# Editing a nanobody against a Pseudomonas acyl carrier protein

How can a binder cover an oily patch while satisfying the charged groups beside it? Nonpolar side chains gain from being buried, but a carboxylate shut away from water needs new polar partners. This site on an acyl carrier protein from an unclassified Pseudomonas poses both demands.

Target sequence: MDYFKSTRRNITPNSRLVEDLYIDSMSLVELVMALNESFAIELPEDEVAQWKTVRDICTSIVSCPHTMS

Starting nanobody (VHH): QVQLQESGGGLVQAGGSLRLSCAASEHGAIVLGVGWFRQAPGKEREFVAAISILNGRTYYADSVKGRFTISRDNAKRTQYLQMSSLKPEDTAVYYCAAGPLVGSSLRPENVDYWGQGTQVTVSS

Here is the predicted structure of the unmutated complex.
Amino acid sequence: MDYFKSTRRNITPNSRLVEDLYIDSMSLVELVMALNESFAIELPEDEVAQWKTVRDICTSIVSCPHTMS
Amino acid sequence: QVQLQESGGGLVQAGGSLRLSCAASEHGAIVLGVGWFRQAPGKEREFVAAISILNGRTYYADSVKGRFTISRDNAKRTQYLQMSSLKPEDTAVYYCAAGPLVGSSLRPENVDYWGQGTQVTVSS
């Protein structure tokens, strides 16, 4: 179950990670680890460091090359 | 917000060693890169070293490679800069920094939070 579904019903690509979804640094690290595992990718740290919205996450995932698990 | 507190600065003879520490307190902010910048009198603030909280990758300015080592204790939210083989040219105020300090973003304008600075003086 998506963590964000349990806390907010109006998550959109424009939802801000800190201001709207209340994500902190440790939650973001855990999310990145989960995404890397689920999609068999390695999200670039310089992209992750610039994330502000849900759209930024989605963009990084779709543009990320597949890596070895 | 993030508050950064440096410690460990001081006076040391050339060839000596010094260890800087920076403890962070976070209040609803995202910090994925932490590190150190320095500023000598009359010069611009320059990058020294950084470490990624995400994957532990380290970055160093060319002028300090092989002499300085950055490390971090994530449980204590504290980063350390071990400085060895110190030179008079290393004399500066050293600032702890937090922000997107990874990859190509190792410049002062990318720092979101600064410490107050700690003086390091290397005598000849």
């Amino acid at each position: 179950m998506d963590y964000f579904k349990s806390t907010r019903r109006n998550i959109t690509p424009n939802s801000r990670l800190v201001e709207d979804l209340y994500i902190d640094s440790m939650s973001l690290v855990e999310l990145v680890m989960a995404l890397n595992e689920s999609f068999a990718i390695e999200l670039p740290e310089d992209e992750v460091a610039q994330w502000k919205t849900v759209r930024d996450i989605c963009t990084s995932i779709v543009s990320c090359p597949h890596t070895m698990s | 917000q993030v508050q950064l507190q440096e410690s460990g600065g001081g006076l040391v003879q050339a060839g000596g060693s010094l260890r800087l520490s920076c403890a962070a307190s976070e209040h609803g902010a995202i910090v994925l890169g932490v590190g150190w910048f320095r500023q000598a009198p009359g010069k611009e603030r320059e990058f020294v070293a950084a470490i990624s909280i995400l994957n532990g990758r380290t970055y160093y300015a060319d002028s300090v490679k092989g002499r300085f080592t950055i490390s971090r204790d994530n449980a204590k939210r504290t980063q350390y800069l071990q400085m060895s083989s110190l030179k008079p040219e290393d004399t500066a105020v050293y600032y702890c920094a937090a922000g997107p300090l990874v990859g190509s973003s190792l410049r002062p304008e990318n720092v979101d939070y600064w410490g107050q600075g700690t003086q390091v003086t290397v005598s000849s």

The target offers nonpolar V18, L28, V29, V32, V48 and A49 on helices, alongside polar S25 and acidic D24 and E45. All structures and binding outcomes here come from computation, and none has been measured. Numbering runs sequentially along each chain, without an antibody scheme. Every edit is to the binder, and each step is compared with the current lead, initially the starting design.

## Step 1: I53V

Q: Binder I53, in CDR2, only grazes target V29. Does predicted binding survive I53V intact?

A: Yes, essentially intact. Valine grazes the same residue, so the missing carbon probably contributes little. The current lead stays as it is.

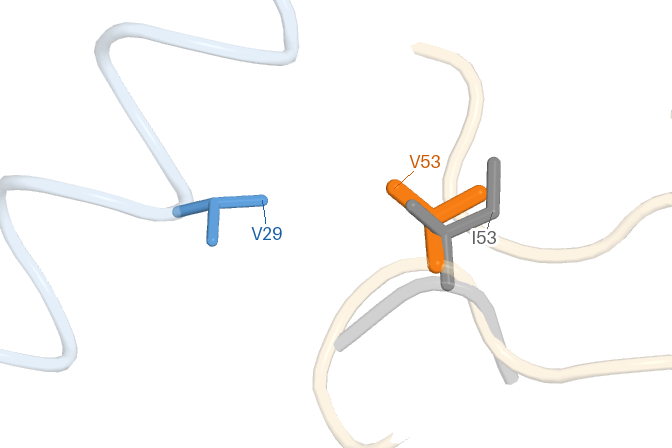
I53V near target V29, with the old side chain gray, the new one orange and target residues blue. Only one of the repeated predictions is pictured each time, with dashes for its possible hydrogen bonds; only those that persist from model to model count as bonds in the text.

## Step 2: L101A

Q: Binder L101, in CDR3, has no stable contact with the target. What is L101A likely to do to predicted binding?

A: Likely enhance it, and the edit is kept. Alanine rests against target E45, and the backbone of binder V102 gains a hydrogen bond to that glutamate. Binder I30 also meets target S25, while binder N55 loses its bond to E45. The smaller side chain may let CDR3 settle closer.

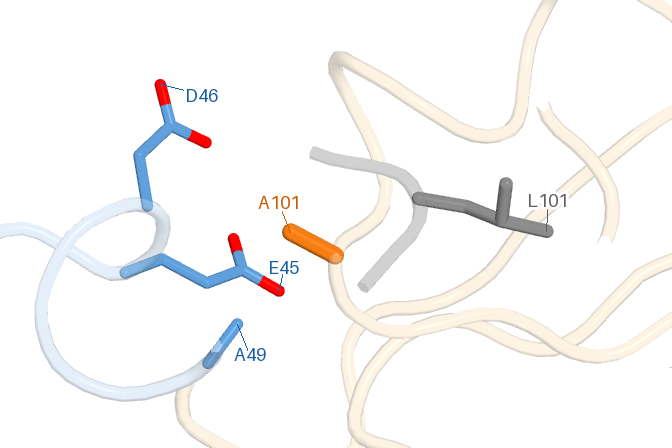
L101A beside target E45, D46 and A49.

## Step 3: V31L/I53V/N55G

Q: Binder V31, in CDR1, hydrogen-bonds through its backbone to target S25. In CDR2, I53 brushes target V29 and N55 brushes target E45. Would V31L/I53V/N55G make predicted binding worse or better?

A: Much worse, with no reliable bound structure, so the edits are dropped. I53V was harmless earlier, which casts suspicion on the longer leucine or the flexible glycine, but neither is tested alone.

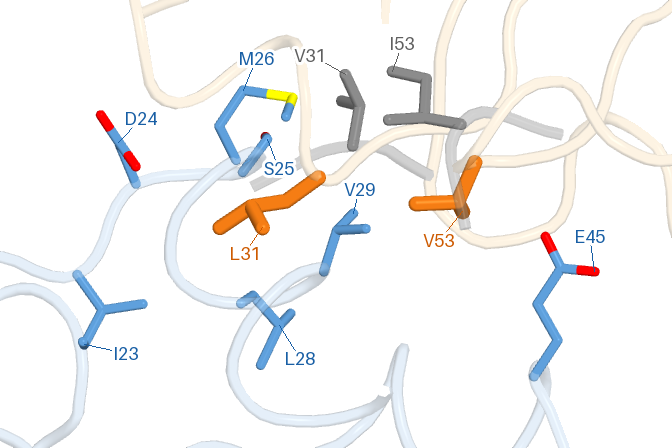
V31L and I53V laid onto the earlier design's pose, near target S25, V29 and E45.

## Step 4: L32I/A101E

Q: Binder L32, in CDR1, lies against target L28, V48 and A49, and binder A101 against target E45. What impact does L32I/A101E have on computed binding strength?

A: It decreases, and the current lead stands. Isoleucine touches target E45 and A49 but misses L28 and V48. The new glutamate finds no lasting partner, and binder V102 loses its backbone bond. Poorer nonpolar fit and repulsion between acids are both plausible causes.

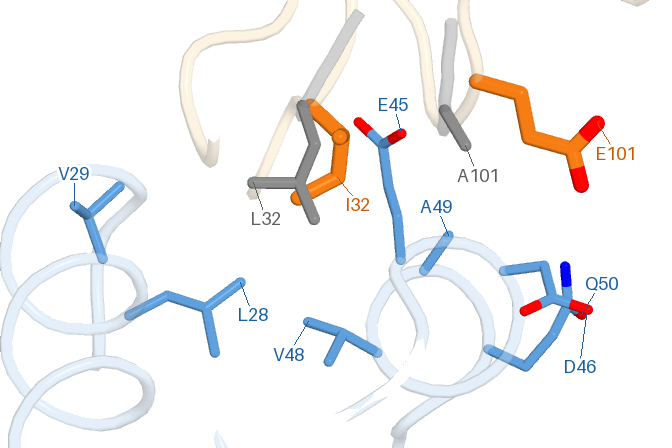
L32I and A101E with target L28, E45, V48 and A49.

## Step 5: V31T

Q: Binder V31 holds target S25 by a backbone hydrogen bond. Is the effect of V31T on predicted affinity positive, negative or null?

A: Positive, and T31 joins the current lead. The backbone bond persists, binder I30 loses touch with target S25, and binder E26 comes close to the similarly charged target D24. These contacts do not explain the gain. Threonine keeps valine's branched shape, and its hydroxyl may suit this polar edge.

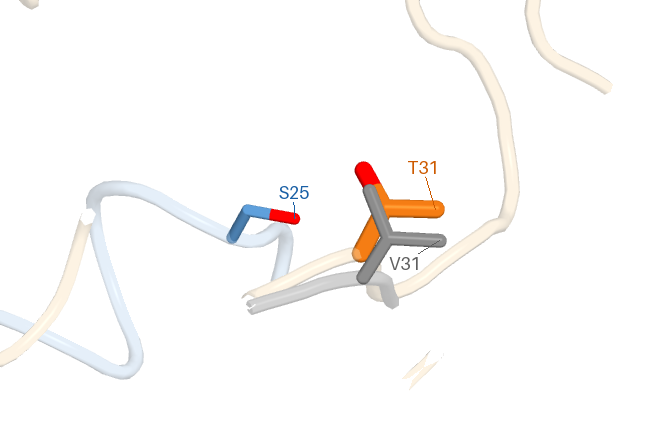
V31T beside target S25.

## Step 6: P100K/N110D

Q: In CDR3, binder P100 skims target A49, and N110 makes no consistent contact. Is P100K/N110D predicted to bind better than the current lead, worse or the same?

A: Better, and both edits carry forward. Lysine still only skims A49, and aspartate has no target partner. The contacts offer no explanation, and neither edit can be credited alone.

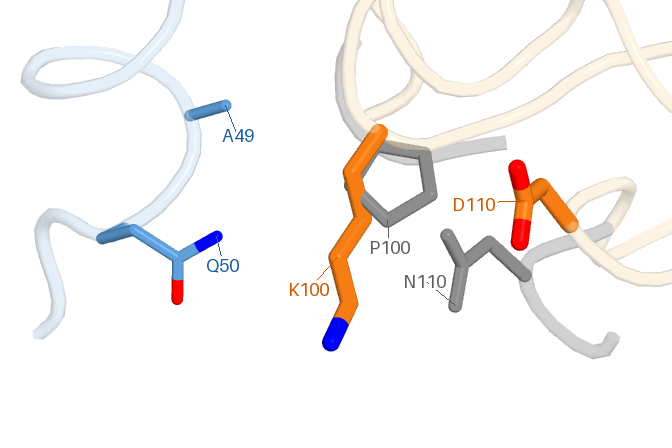
P100K and N110D, shown with target A49 and Q50.

## Step 7: A101G

Q: The methyl group of binder A101 sits against target E45. Does modelled binding survive A101G intact?

A: No, it weakens, so alanine stays. Glycine makes only glancing contact with target E45 and A49. Removing the methyl probably sacrifices a little packing and loosens the loop.

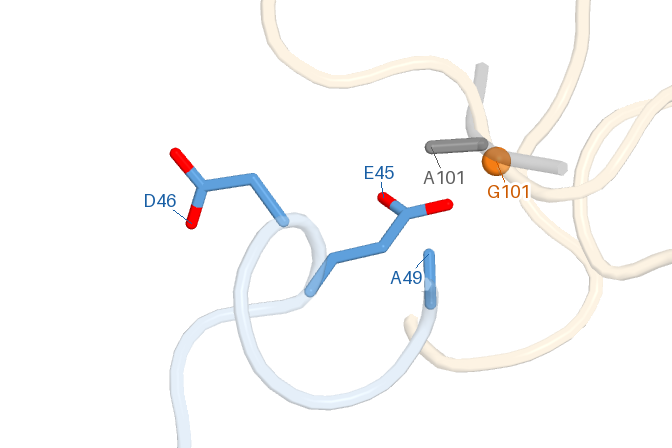
A101G near target E45, D46 and A49.

## Step 8: L32K/A101H/G103N

Q: Binder L32 now contacts target E45, V48 and A49, A101 contacts target E45, and G103, in CDR3, has no regular partner. What is L32K/A101H/G103N likely to do to predicted binding?

A: Likely diminish it greatly. No credible pose emerges, and the variant is discarded. Lysine may put a charge against nonpolar surface, and histidine may crowd target E45, but the blame cannot be divided among the three edits.

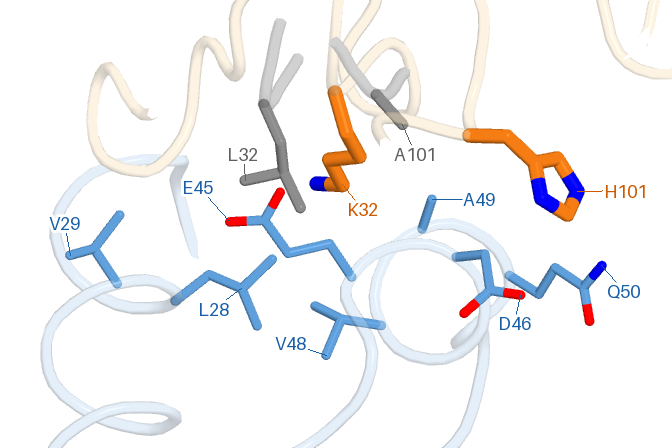
L32K and A101H with target L28, E45, V48 and A49.

## Step 9: A101G/G103A/S105M

Q: Binder A101 leans on target E45, while G103 and S105, further along CDR3, form no persistent contacts. Would A101G/G103A/S105M make computed binding worse or better?

A: Better, and all three enter the current lead. G101 brushes target E45 and A49, while A103 and M105 have no stable partners. Binder S52 trades its hydrogen bond to E45 for simple packing. Since A101G alone was unfavorable, one or both companions evidently change the balance, perhaps by shaping the loop.

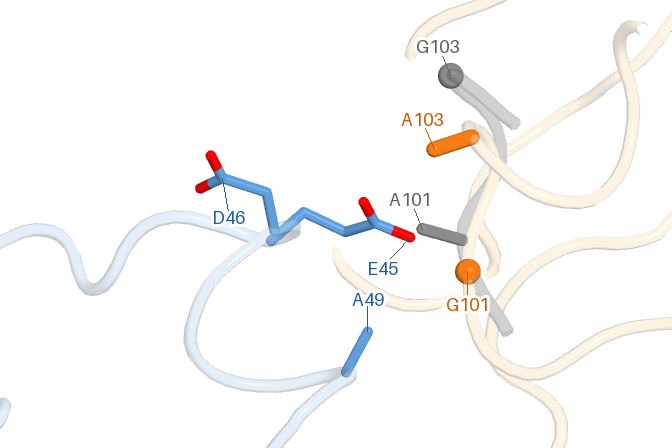
A101G and G103A near target E45, D46 and A49.

## Step 10: I30L/S52L

Q: Binder I30, in CDR1, nestles against target V18, D24, S25 and L28, and binder S52, in CDR2, against target E45. What impact does I30L/S52L have on predicted binding strength?

A: It falls sharply, leaving no dependable pose, and neither edit is kept. Leucine at 52 may be too bulky beside the glutamate, though altered branching at 30 could also spoil the fit.

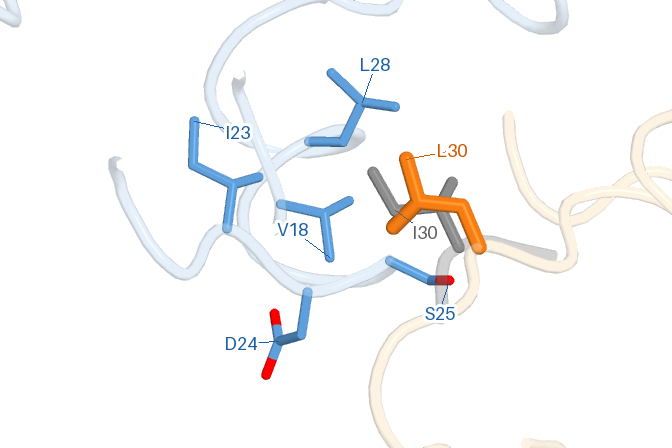
I30L among target V18, D24, S25 and L28.

## Step 11: L54V

Q: Binder L54, in CDR2, spans target V29, V32, E45 and V48. Is the effect of L54V on modelled affinity positive, negative or null?

A: Negative, so leucine remains. Valine keeps only the contact with target E45. It is just as nonpolar in character, but apparently too short to reach the target's valines.

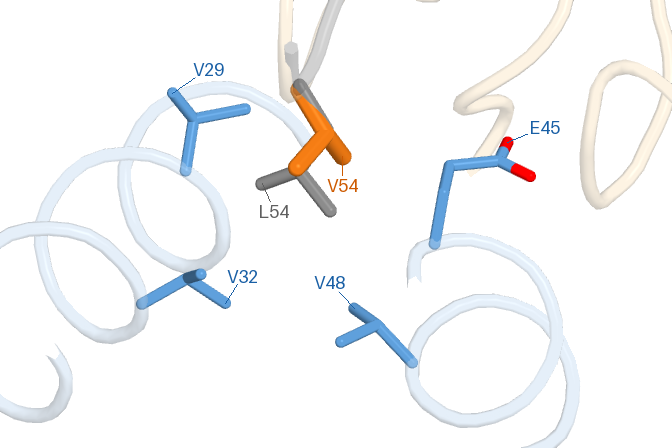
L54V facing target V29, V32, E45 and V48.

## Step 12: E26S/L32V/I53T

Q: Binder E26, in CDR1, hydrogen-bonds to the side chain and backbone of target S25. Binder L32 covers target L28, V48 and A49, and I53 now rests on target V29. Is E26S/L32V/I53T predicted to bind better, worse or the same?

A: Far worse, with no trustworthy pose, and the current lead holds. Each edit shortens a contacting side chain, so polar and nonpolar contacts may be lost together. Their separate costs are unknown.

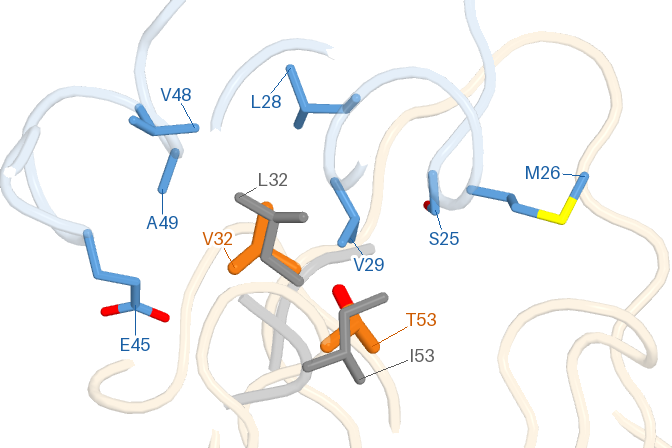
L32V and I53T with target L28, V29, V48 and A49.

## Step 13: E26Y/S52P/N55L

Q: Binder E26 bonds to target S25, while S52 presses on target E45 and N55 just reaches it. Does predicted binding survive E26Y/S52P/N55L intact?

A: No, it weakens drastically, and the edits are set aside. The variant has no well-defined bound structure. Losing the carboxylate, constraining CDR2 with proline or placing leucine beside an acid could each contribute.

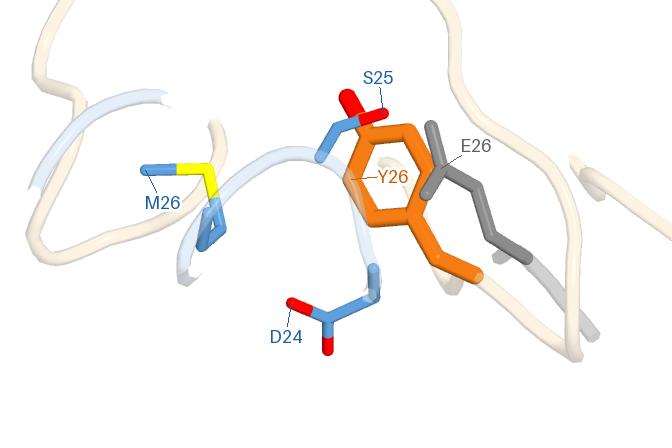
E26Y near target D24, S25 and M26.

## Step 14: S52N

Q: Binder S52 fits closely against target E45. What is S52N likely to do to computed binding?

A: Likely diminish it, and by a lot, so serine stays. Asparagine makes only faint contact with E45, although its amide could in principle donate a hydrogen bond. Together with the leucine and proline variants, this suggests a tight spot where polarity alone is not enough.

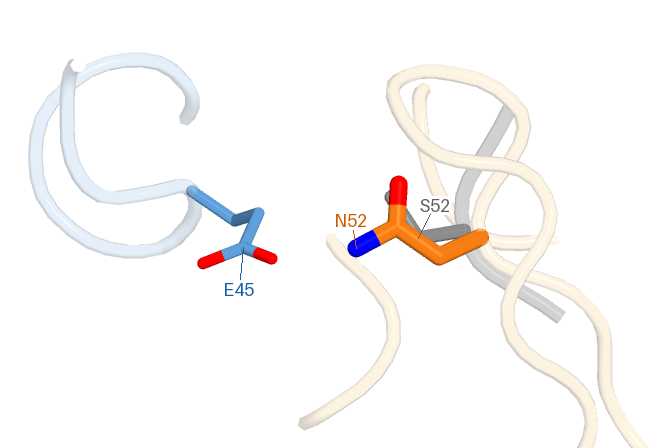
S52N beside target E45.

## Step 15: G101L

Q: Binder G101 lightly touches target E45 and A49. Would G101L, which restores the starting residue, make predicted binding worse or better?

A: Much worse, and glycine is retained. Leucine only grazes target E45 and D46. Binder S52 and N55 regain hydrogen bonds to E45, but V102 loses its backbone bond and S52 its packing. This largely mirrors step 2, suggesting that bulk here keeps the CDR3 backbone from the glutamate.

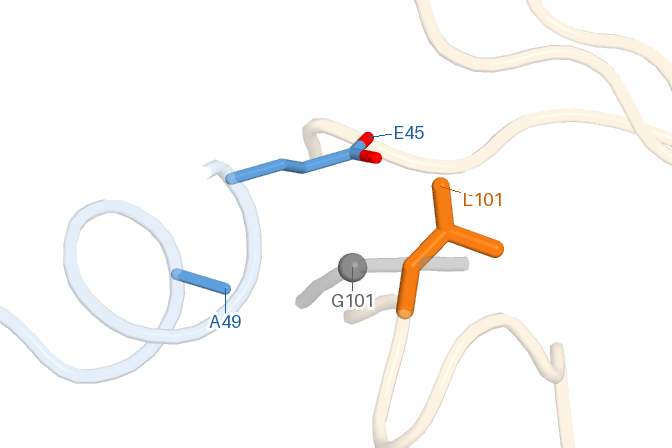
G101L near target E45 and A49.

## Step 16: I53Y/L54V/K100R

Q: Binder I53 contacts target V29, L54 contacts target V29, V32, E45 and V48, and K100 lies near the similarly charged target K52. What impact does I53Y/L54V/K100R have on modelled binding strength?

A: It decreases, and the current lead is unchanged. Tyrosine meets target M26, valine keeps only target E45 and V48, and arginine hydrogen-bonds to the backbone of target A49 and W51. Binder L32 gains target S25 but loses A49, and binder R77 settles against target M26. L54V was costly alone, so it plausibly contributes here too.

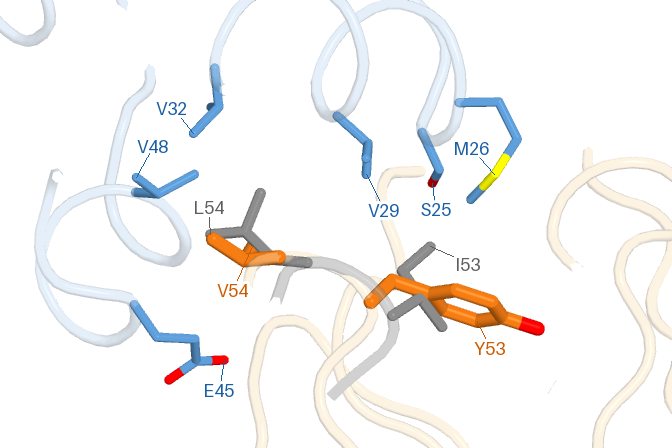
I53Y and L54V with target M26, V29, V32, E45 and V48.

## What this target wants

The best design comes from step 9 and differs from the start by V31T/P100K/L101G/G103A/S105M/N110D. It is predicted to bind far better than the starting nanobody, with moderate confidence in the modelled interface.

Final sequence: QVQLQESGGGLVQAGGSLRLSCAASEHGAITLGVGWFRQAPGKEREFVAAISILNGRTYYADSVKGRFTISRDNAKRTQYLQMSSLKPEDTAVYYCAAGKGVASMLRPEDVDYWGQGTQVTVSS

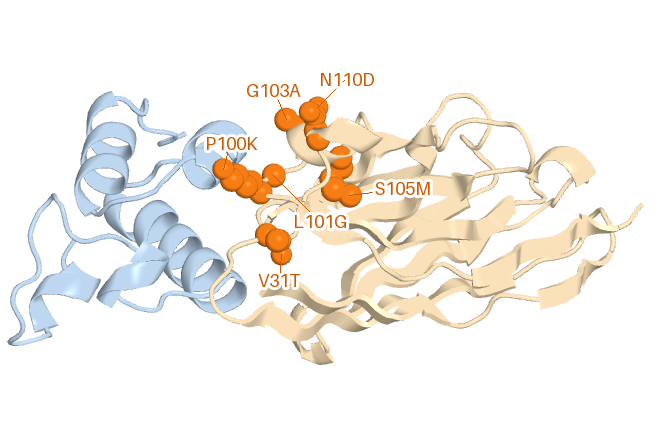
The final complex, with the target pale blue, the binder pale orange and side chains that differ from the start as orange spheres.

The predictions favor nonpolar side chains with enough reach to cover the target's helices. Binder I30 lies on target V18 and L28, binder L32 on target L28, V48 and A49, and binder L54 on target V29, V32 and V48. The evidence is clearest for L54, since the other two change only in combinations. Binder position 53, beside target V29, tolerated valine as well as isoleucine early on.

At the polar edge, the favored design bonds to target S25 through binder E26 and the backbone of T31, where threonine outperforms valine. In the binder's framework, R77 forms a salt bridge with target D24, and N74 touches target M26.

Around target E45, the predictions favor small residues: serine at binder position 52, and alanine or glycine at 101, the latter only alongside G103A/S105M. That appears to leave room for the backbone of binder V102 to bond to the glutamate. They argue against enlarging either position, shortening L54, or assuming that extra hydrogen bonds make up for a poorer fit.